# Minibinder variants against a Pseudomonas aeruginosa phage tail assembly chaperone

The target was a phage tail assembly chaperone from Pseudomonas aeruginosa, or possibly one domain of it.

Target sequence: MFFYCPKTGGFYSPDIHGEQMPEPSELWPLTDEEYEELLDAQSQGLLIVASEDGKPLASAPPPLEGEALATLERNWRDRQLDTTDALVARHRDELEVGSTTLSTEQYQALQAYRRQLRDWPETGEFPLAEHRPVAPDWLDALFADGVL

Starting minibinder, 93 residues: SKEEVEIVADIIFEGLISEDEKIRKNALRALEYYLNNGESIDSRELALKLIVEKAIKEGKAGEVLEQLKKIKVGYLMREALEYYIRKLKRALN

The predicted pose of the binder on its target:
Amino acid sequence: MFFYCPKTGGFYSPDIHGEQMPEPSELWPLTDEEYEELLDAQSQGLLIVASEDGKPLASAPPPLEGEALATLERNWRDRQLDTTDALVARHRDELEVGSTTLSTEQYQALQAYRRQLRDWPETGEFPLAEHRPVAPDWLDALFADGVL
Amino acid sequence: SKEEVEIVADIIFEGLISEDEKIRKNALRALEYYLNNGESIDSRELALKLIVEKAIKEGKAGEVLEQLKKIKVGYLMREALEYYIRKLKRALN
Repeated sequence: MFFYCPKTGGFYSPDIHGEQMPEPSELWPLTDEEYEELLDAQSQGLLIVASEDGKPLASAPPPLEGEALATLERNWRDRQLDTTDALVARHRDELEVGSTTLSTEQYQALQAYRRQLRDWPETGEFPLAEHRPVAPDWLDALFADGVL
Repeated sequence: SKEEVEIVADIIFEGLISEDEKIRKNALRALEYYLNNGESIDSRELALKLIVEKAIKEGKAGEVLEQLKKIKVGYLMREALEYYIRKLKRALN
């Protein structure tokens, strides 16, 4: 059994939230079917908004305009630089002690990728996500193995 | 403003790691609301970043990770949330 709270925009269940449930007057009751439909809509990119009476509705988000897409892509780019900063710092420290986690080829590929990231906003493909710089294929494996 | 986001992030962070379950649940709801309804994409991104960085710095990555896994966001913040969840997981390894 789930409830929608227009004030918070959140979904709540007494079985999950217990004493943290919003006041009953702030809640819109949902059948399990209604809840699943709203979750499915949300997973497909729709916004859950409150009607005038507080009923949750799945609504199309406004179309993303060029400035919003550019903001999202700059934030994505900055996150990639942030996540790889530690690899660069580690490699440079490891060189001083003569044993490195990344091979020379891997480090060169990493630096080439980071250069592409820095240049991404200046390319003609920006801000089209399908044209993002491509990370080295081994990079995700390193993060999954806990090397960083 | 940036200062207002920093204050919001601090308040939410302290709530997320509280020993009081009621406070933790309220902080989770506040964060979920902010990520879906906050002023701008940049403000939402900054708040999430500050919370995660503070969690790592203070050794609370596990607590904050378990809270972030419960959050549902629209597509504007989906990639950011996924990134910061991964960042917390890496900090625990």

The starting site centred on a helical stretch of the target bearing Thr71, Leu72, Asn75, Arg79 and Thr83, with Leu64 and Arg132 contributed by loops. All structures and effects on binding were computed, and none was measured. Each variant was built from and compared with the template, the best design up to that point. Residues belong to the binder unless assigned to the target.

## 1. Lys25Arg and Glu79Ile

Lys25Arg with Glu79Ile sharply reduced predicted binding, and the complex could not be placed reliably. Lys25 in helix 2 had no lasting target contact, whereas Glu79 in helix 5 formed a salt bridge with target Arg132. Isoleucine cannot pair with that charge, a plausible cause, although neither mutation was tested alone.

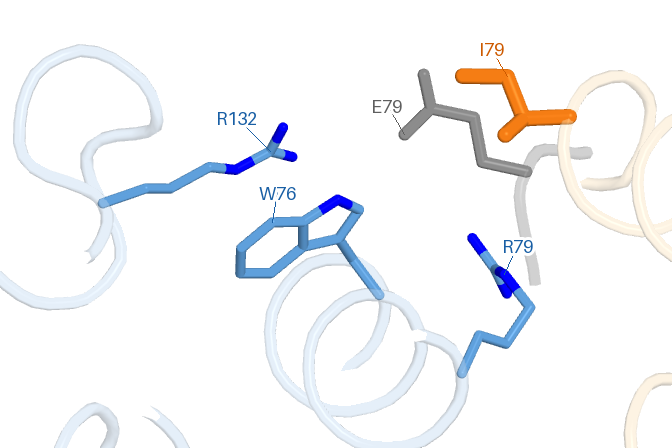
Glu79Ile near target Trp76, Arg79 and Arg132, with the old side chain in gray, the new one in orange and target residues in blue. The close-ups each come from a single predicted structure, whose polar contacts are dashed; the text counts only contacts that most of the models share.

## 2. Lys22Leu, Tyr33Gln and Tyr83Gln

Together, Lys22Leu, Tyr33Gln and Tyr83Gln were expected to reduce affinity greatly, leaving the binding mode uncertain. In helix 2, Lys22 was free and Tyr33 only grazed target Gly9. Tyr83 in helix 5 lay against target Arg79 and Thr83 and hydrogen-bonded to the backbone of the former, so losing its broad ring may have mattered most.

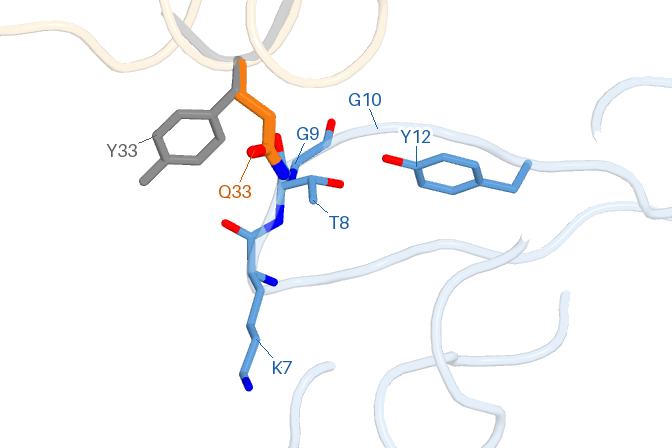
Tyr33Gln, overlaid on the template's pose, beside target Thr8, Gly9 and Gly10.

## 3. Lys22Asn and Arg29Ile

Predicted binding was essentially unchanged by Lys22Asn and Arg29Ile. Neither helix 2 position engaged the target consistently before or after, which probably explains the tolerance. The starting design remained the template.

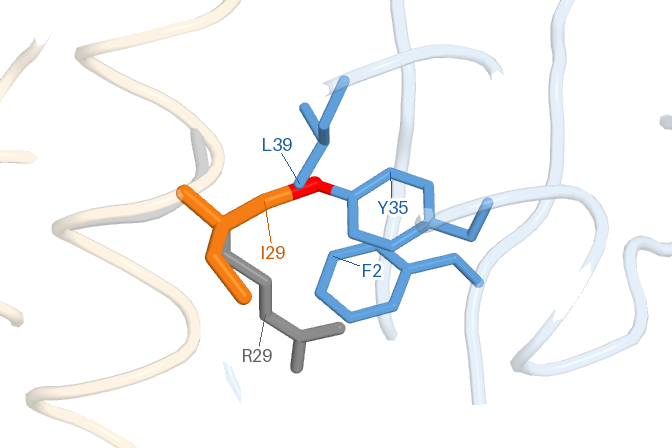
Arg29Ile near target Phe2, Tyr35 and Leu39, with the old binder overlaid on the new pose.

## 4. Ile41Val, Leu76Tyr and Lys87Glu

Combining Ile41Val, Leu76Tyr and Lys87Glu caused a large drop in predicted binding, with no dependable complex. Ile41 in helix 3 had rested on target Thr71 and Leu72, and the loop residue Leu76 on target Leu64, while Lys87 in helix 5 lacked a regular partner. Shortening one hydrophobic contact and enlarging another may have spoiled the fit, but the charge reversal could also have contributed.

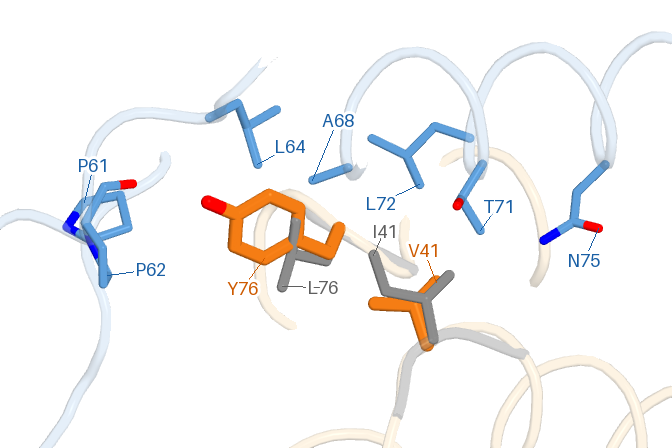
Leu76Tyr and Ile41Val, overlaid on the template's pose, near target Leu64, Thr71 and Leu72.

## 5. Lys22Asn

On its own, Lys22Asn had no appreciable effect on predicted binding. Both side chains stayed clear of the target, consistent with variant 3.

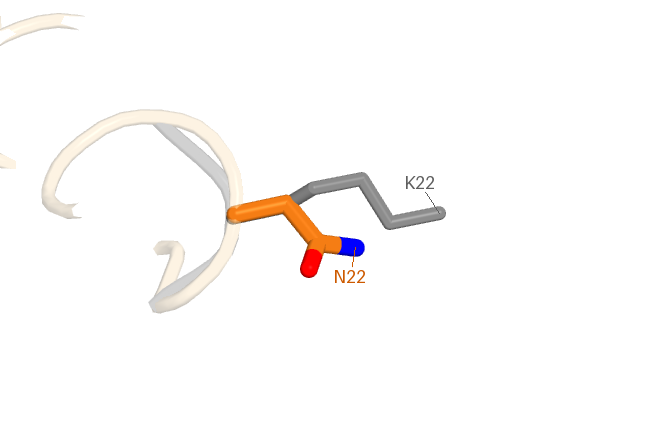
Lys22Asn, with the old binder overlaid on the new pose and no target residue close enough to draw.

## 6. Glu32Arg and Lys72Arg

Glu32Arg and Lys72Arg left the expected affinity about the same. The previously unengaged position 32 in helix 2 gained a salt bridge with target Glu36 and contact with target Leu39. Loop position 72 traded a glancing contact with target Leu39 for one with target Ser43. Arg29 also paired with target Asp32, and Tyr33 hydrogen-bonded to the backbone of target Phe11. The contacts did not explain why these additions brought no benefit, and the template was kept.

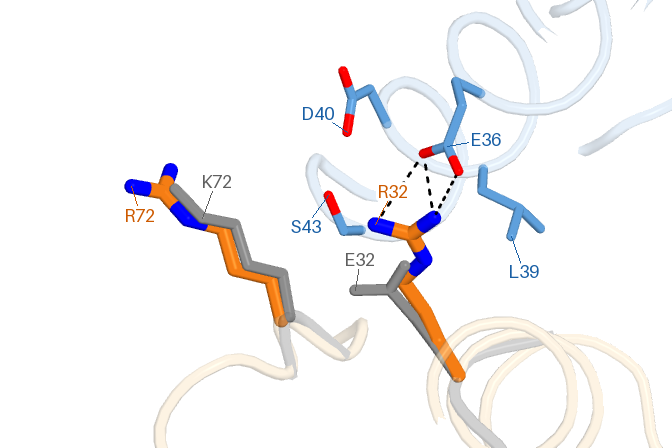
Glu32Arg and Lys72Arg near target Glu36, Leu39, Asp40 and Ser43, with the old binder overlaid on the new pose.

## 7. Asn93His

With Asn93His, predicted binding was again unchanged. The C-terminal asparagine had merely brushed target Gly146, and histidine found no lasting partner, suggesting that this terminus contributed little.

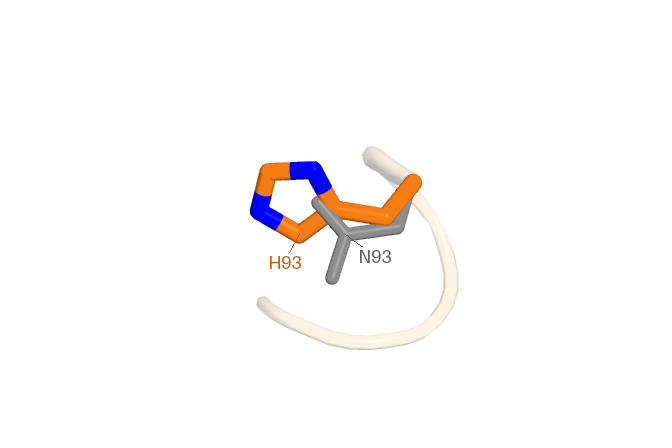
Asn93His, with the old binder overlaid on the new pose and no target residue within drawing range.

## 8. Arg29Ile, Lys72Arg and Leu76Val

Arg29Ile, Lys72Arg and Leu76Val were together expected to enhance affinity, and this variant became the template. Ile29 settled against target Phe2, a hydrophobic contact that Arg29 had not made. Arg72 formed salt bridges with target Glu36 and Asp40 and lay against target Ser43; its broad guanidinium group is well suited to spanning neighbouring carboxylates. Val76 only skimmed target Leu64 and Leu72, a lighter contact than leucine had made with the former.

The first two mutations had appeared separately in neutral variants without making these contacts. The smaller valine may have let the binder reseat, but no mutation could be credited individually.

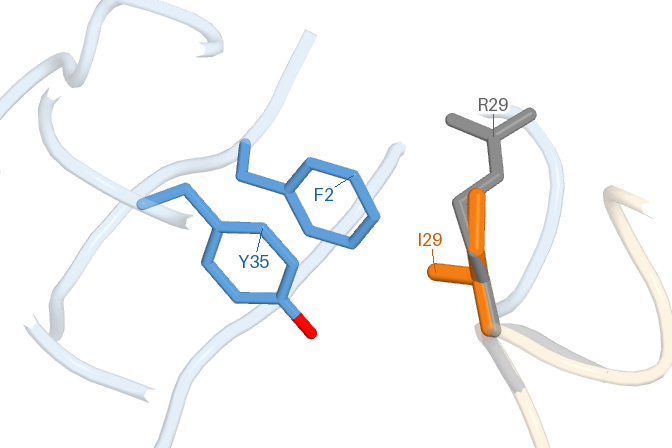
Arg29Ile beside target Phe2 and Tyr35, with the old binder overlaid on the new pose.

## 9. Tyr83Arg

Tyr83Arg alone reduced predicted binding severely, and no trustworthy complex emerged. The tyrosine had covered target Arg79 and Thr83, and its replacement would put a positive charge beside the target arginine. Since the glutamine in variant 2 also accompanied a large loss, the missing aromatic ring offered a common explanation.

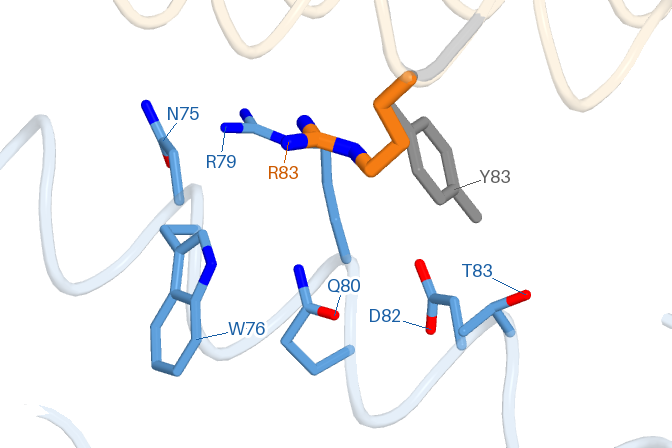
Tyr83Arg, overlaid on the template's pose, among target Trp76, Arg79, Asp82 and Thr83.

## 10. Glu45Asp

Predicted binding was improved by Glu45Asp, which was carried forward. The shorter acid in helix 3 kept the salt bridge with target Arg79 but gave up packing against that residue and target Asn75.

Elsewhere, Lys25 met target Ile16, while Tyr33 contacted target Gly9 and hydrogen-bonded to the backbone of target Thr8. Tyr83 lost its packing with target Thr83, and Arg90 with target Phe143. The gain may therefore have reflected a shift toward the helix 2 side of the interface more than a local advantage of aspartate.

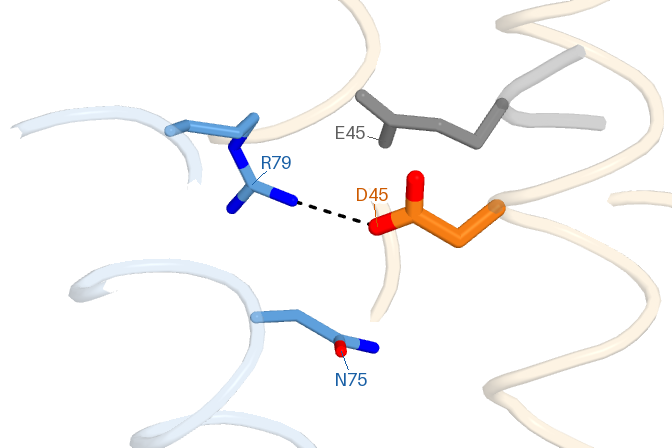
Glu45Asp beside target Asn75 and Arg79.

## 11. Lys22Asn and Tyr33His

Introducing Lys22Asn and Tyr33His made little difference to predicted binding, and neither was retained. Lys22 had by then come to lie against target Asp15, and asparagine instead hydrogen-bonded to that residue's backbone. His33 preserved the backbone bond to target Thr8 and the contact with target Gly9, but not that with target Gly10. Val76 moved closer to target Leu72. These small exchanges apparently balanced out.

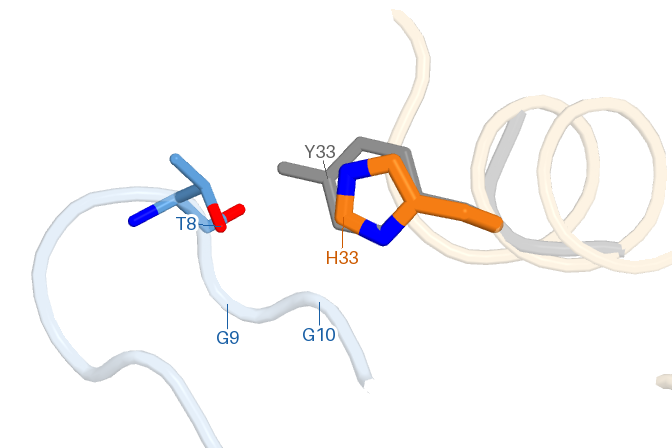
Tyr33His beside target Thr8, Gly9 and Gly10.

## 12. Lys25Glu, Arg72Met and Glu79Ala

A steep fall in expected affinity followed Lys25Glu, Arg72Met and Glu79Ala, and the binder's placement became unreliable. Methionine could not maintain the salt bridges from Arg72 to target Glu36 and Asp40, nor alanine the one from Glu79 to target Arg132. The residue lying against target Ile16, Lys25, also had its charge reversed. Lost charge pairing was a likely cause, though it could not be assigned to one position.

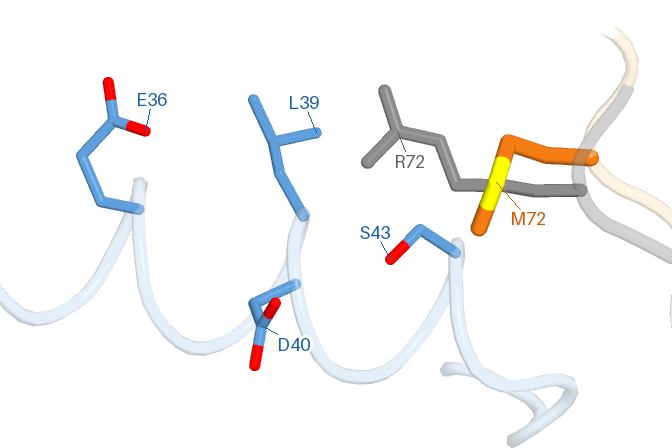
Arg72Met near target Glu36, Leu39, Asp40 and Ser43.

## 13. Glu32Leu and Lys87Arg

Glu32Leu with Lys87Arg was expected to reduce affinity. Leucine, like the glutamate before it, made only marginal contact with target Leu39 and Gln42. Lys87 had been paired with target Asp82, and arginine failed to keep this salt bridge despite having the same charge.

Asn26 also switched its hydrogen bond from target Gln20 to target His17, Ile29 lost contact with that histidine, and Arg72 lost a backbone hydrogen bond with target Gln42. Either mutation could have driven the decline.

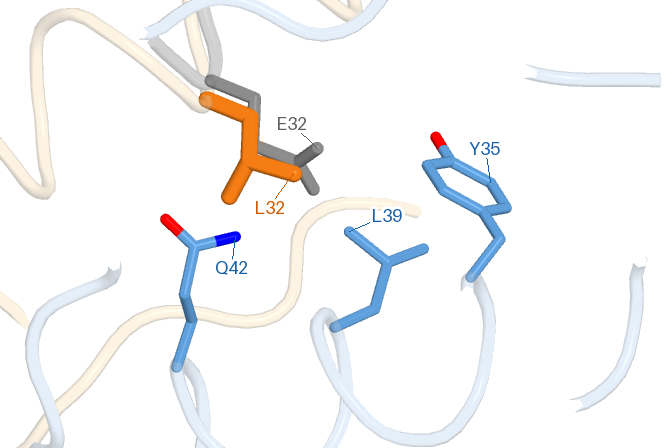
Glu32Leu near target Tyr35, Leu39 and Gln42.

## 14. Tyr33His and Asp45Glu

Tyr33His and the reversion Asp45Glu improved predicted binding, giving a new template. His33 hydrogen-bonded to the backbones of both target Thr8 and Gly9, whereas tyrosine had bonded only to the first. Glu45 retained the salt bridge with target Arg79 and regained contact with target Asn75, while Arg72 lost its backbone hydrogen bond with target Gln42.

This design differed from variant 8 only by His33, suggesting that the compact polar ring suited the exposed target backbone. The benefit appeared to depend on context, since His33 had brought no gain alongside Asn22 and Asp45.

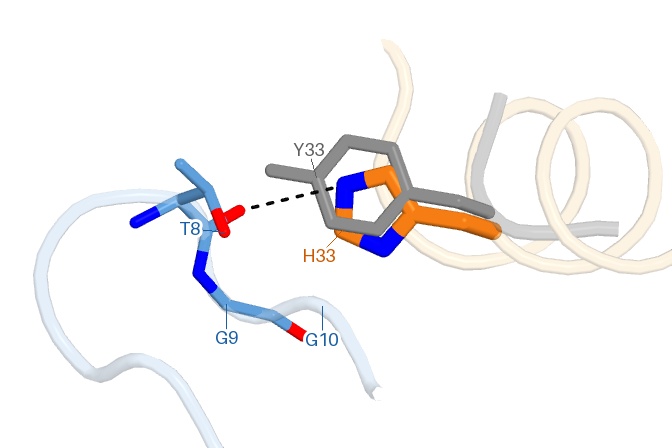
Tyr33His next to target Thr8, Gly9 and Gly10.

## 15. Glu32Arg, Tyr75Ile and Glu79Arg

With Glu32Arg, Tyr75Ile and Glu79Arg, predicted binding was strongly reduced and no convincing complex was obtained. Glu32 was peripheral, and arginine there had been tolerated in variant 6. Tyr75, in a loop, had lain across target Gly45 and Leu64, a span isoleucine might not cover. Arginine at position 79 would face target Arg132 with a like charge. Every variant lacking Glu79 fared much worse, although each carried other mutations.

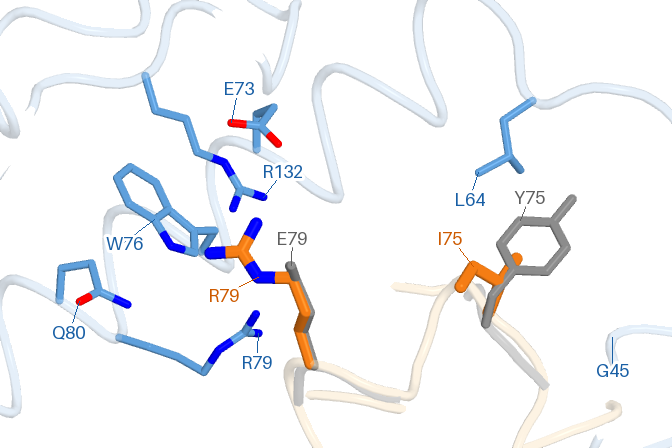
Tyr75Ile and Glu79Arg, overlaid on the template's pose, near target Gly45, Leu64, Trp76 and Arg132.

## 16. Lys22Phe, Ile41Phe and Arg72Gln

Lys22Phe, Ile41Phe and Arg72Gln were expected to weaken affinity substantially, with the binding mode left unresolved. Phenylalanine might crowd the site that Ile41 filled against target Ala68, Thr71 and Leu72. Neutral glutamine could not form salt bridges with target Glu36 and Asp40, and position 22 lost its positive charge beside target Asp15. These effects could not be separated.

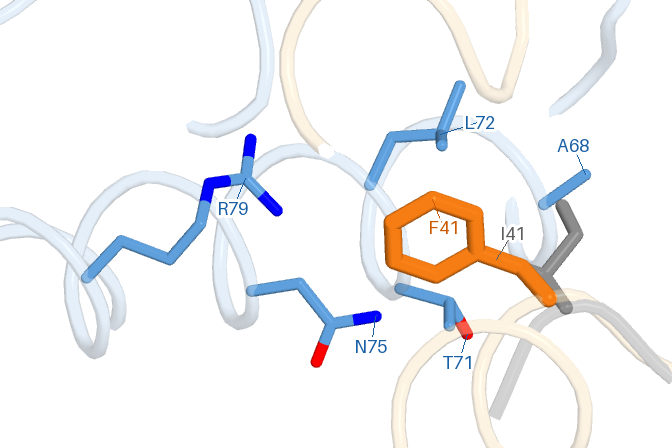
Ile41Phe, overlaid on the template's pose, near target Ala68, Thr71, Leu72 and Asn75.

## 17. Arg78Tyr

The single mutation Arg78Tyr greatly reduced predicted binding and left no well-defined complex. Arg78 in helix 5 had hydrogen-bonded to the backbone of target Ser43. A rigid aromatic side chain probably could not reproduce the reach and geometry of this long, flexible donor.

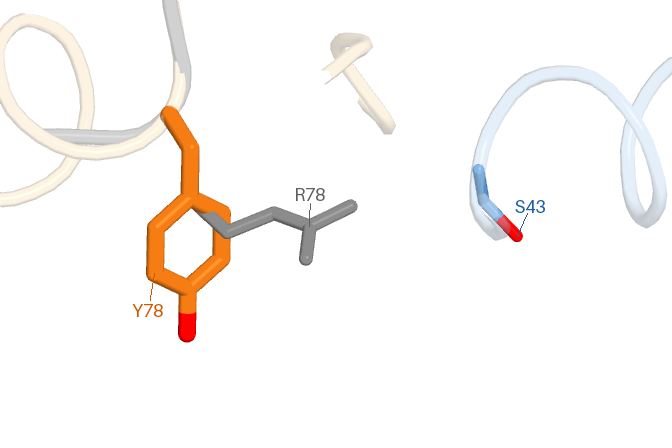
Arg78Tyr, overlaid on the template's pose, beside target Ser43.

## 18. Ala80Asp

Ala80Asp also lowered expected affinity markedly, and the binder could not be positioned with certainty. Ala80 in helix 5 made only slight contact with target Arg79. Although an acid might seem to complement that arginine, the space may have been too confined for a larger, charged group.

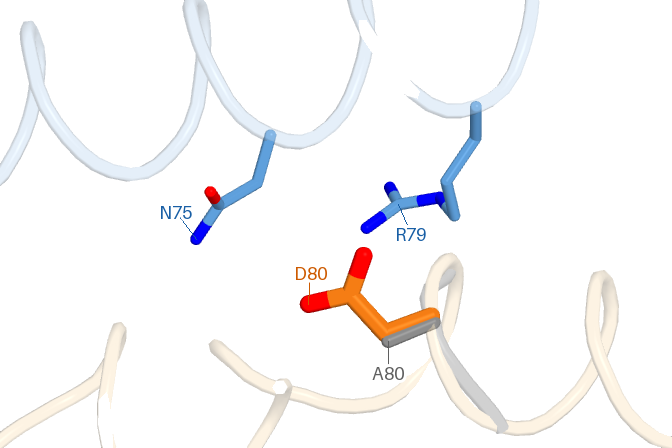
Ala80Asp, overlaid on the template's pose, near target Asn75 and Arg79.

## Final design and preferences of the target

Variant 14 was the best design overall, carrying Arg29Ile, Tyr33His, Lys72Arg and Leu76Val. Its interface was modelled with confidence, and its predicted binding was much improved over the start.

Final sequence: SKEEVEIVADIIFEGLISEDEKIRKNALIALEHYLNNGESIDSRELALKLIVEKAIKEGKAGEVLEQLKKIRVGYVMREALEYYIRKLKRALN

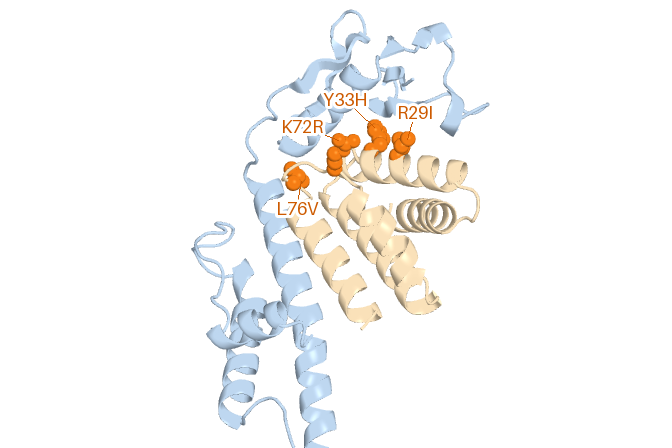
The final complex, with the target in pale blue, the binder in pale orange and side chains that differ from the start as orange spheres.

The predictions favored surrounding target Arg79 with an aromatic Tyr83, an acid of either length at position 45 and a small Ala80. They also favored retaining Arg78 for the backbone of target Ser43. Evidence from combined mutations supported complementary charges: Arg72 for target Glu36 and Asp40, Glu79 for target Arg132 and Lys87 for target Asp82.

Hydrophobic contact came from Ile41 against target Ala68, Thr71 and Leu72, from Tyr75 and Val76 against target Leu64, and from Ile29, finally seated against target Ile16 and His17. His33 supplied hydrogen bonds to the backbone of target Thr8 and Gly9.

The clearest changes to avoid were arginine at position 83, tyrosine at 78 and aspartate at 80. Removing the charges at 72 and 79 or resizing Ile41 also appeared unfavorable, whereas asparagine at 22 and histidine at 93 were predicted to be tolerated.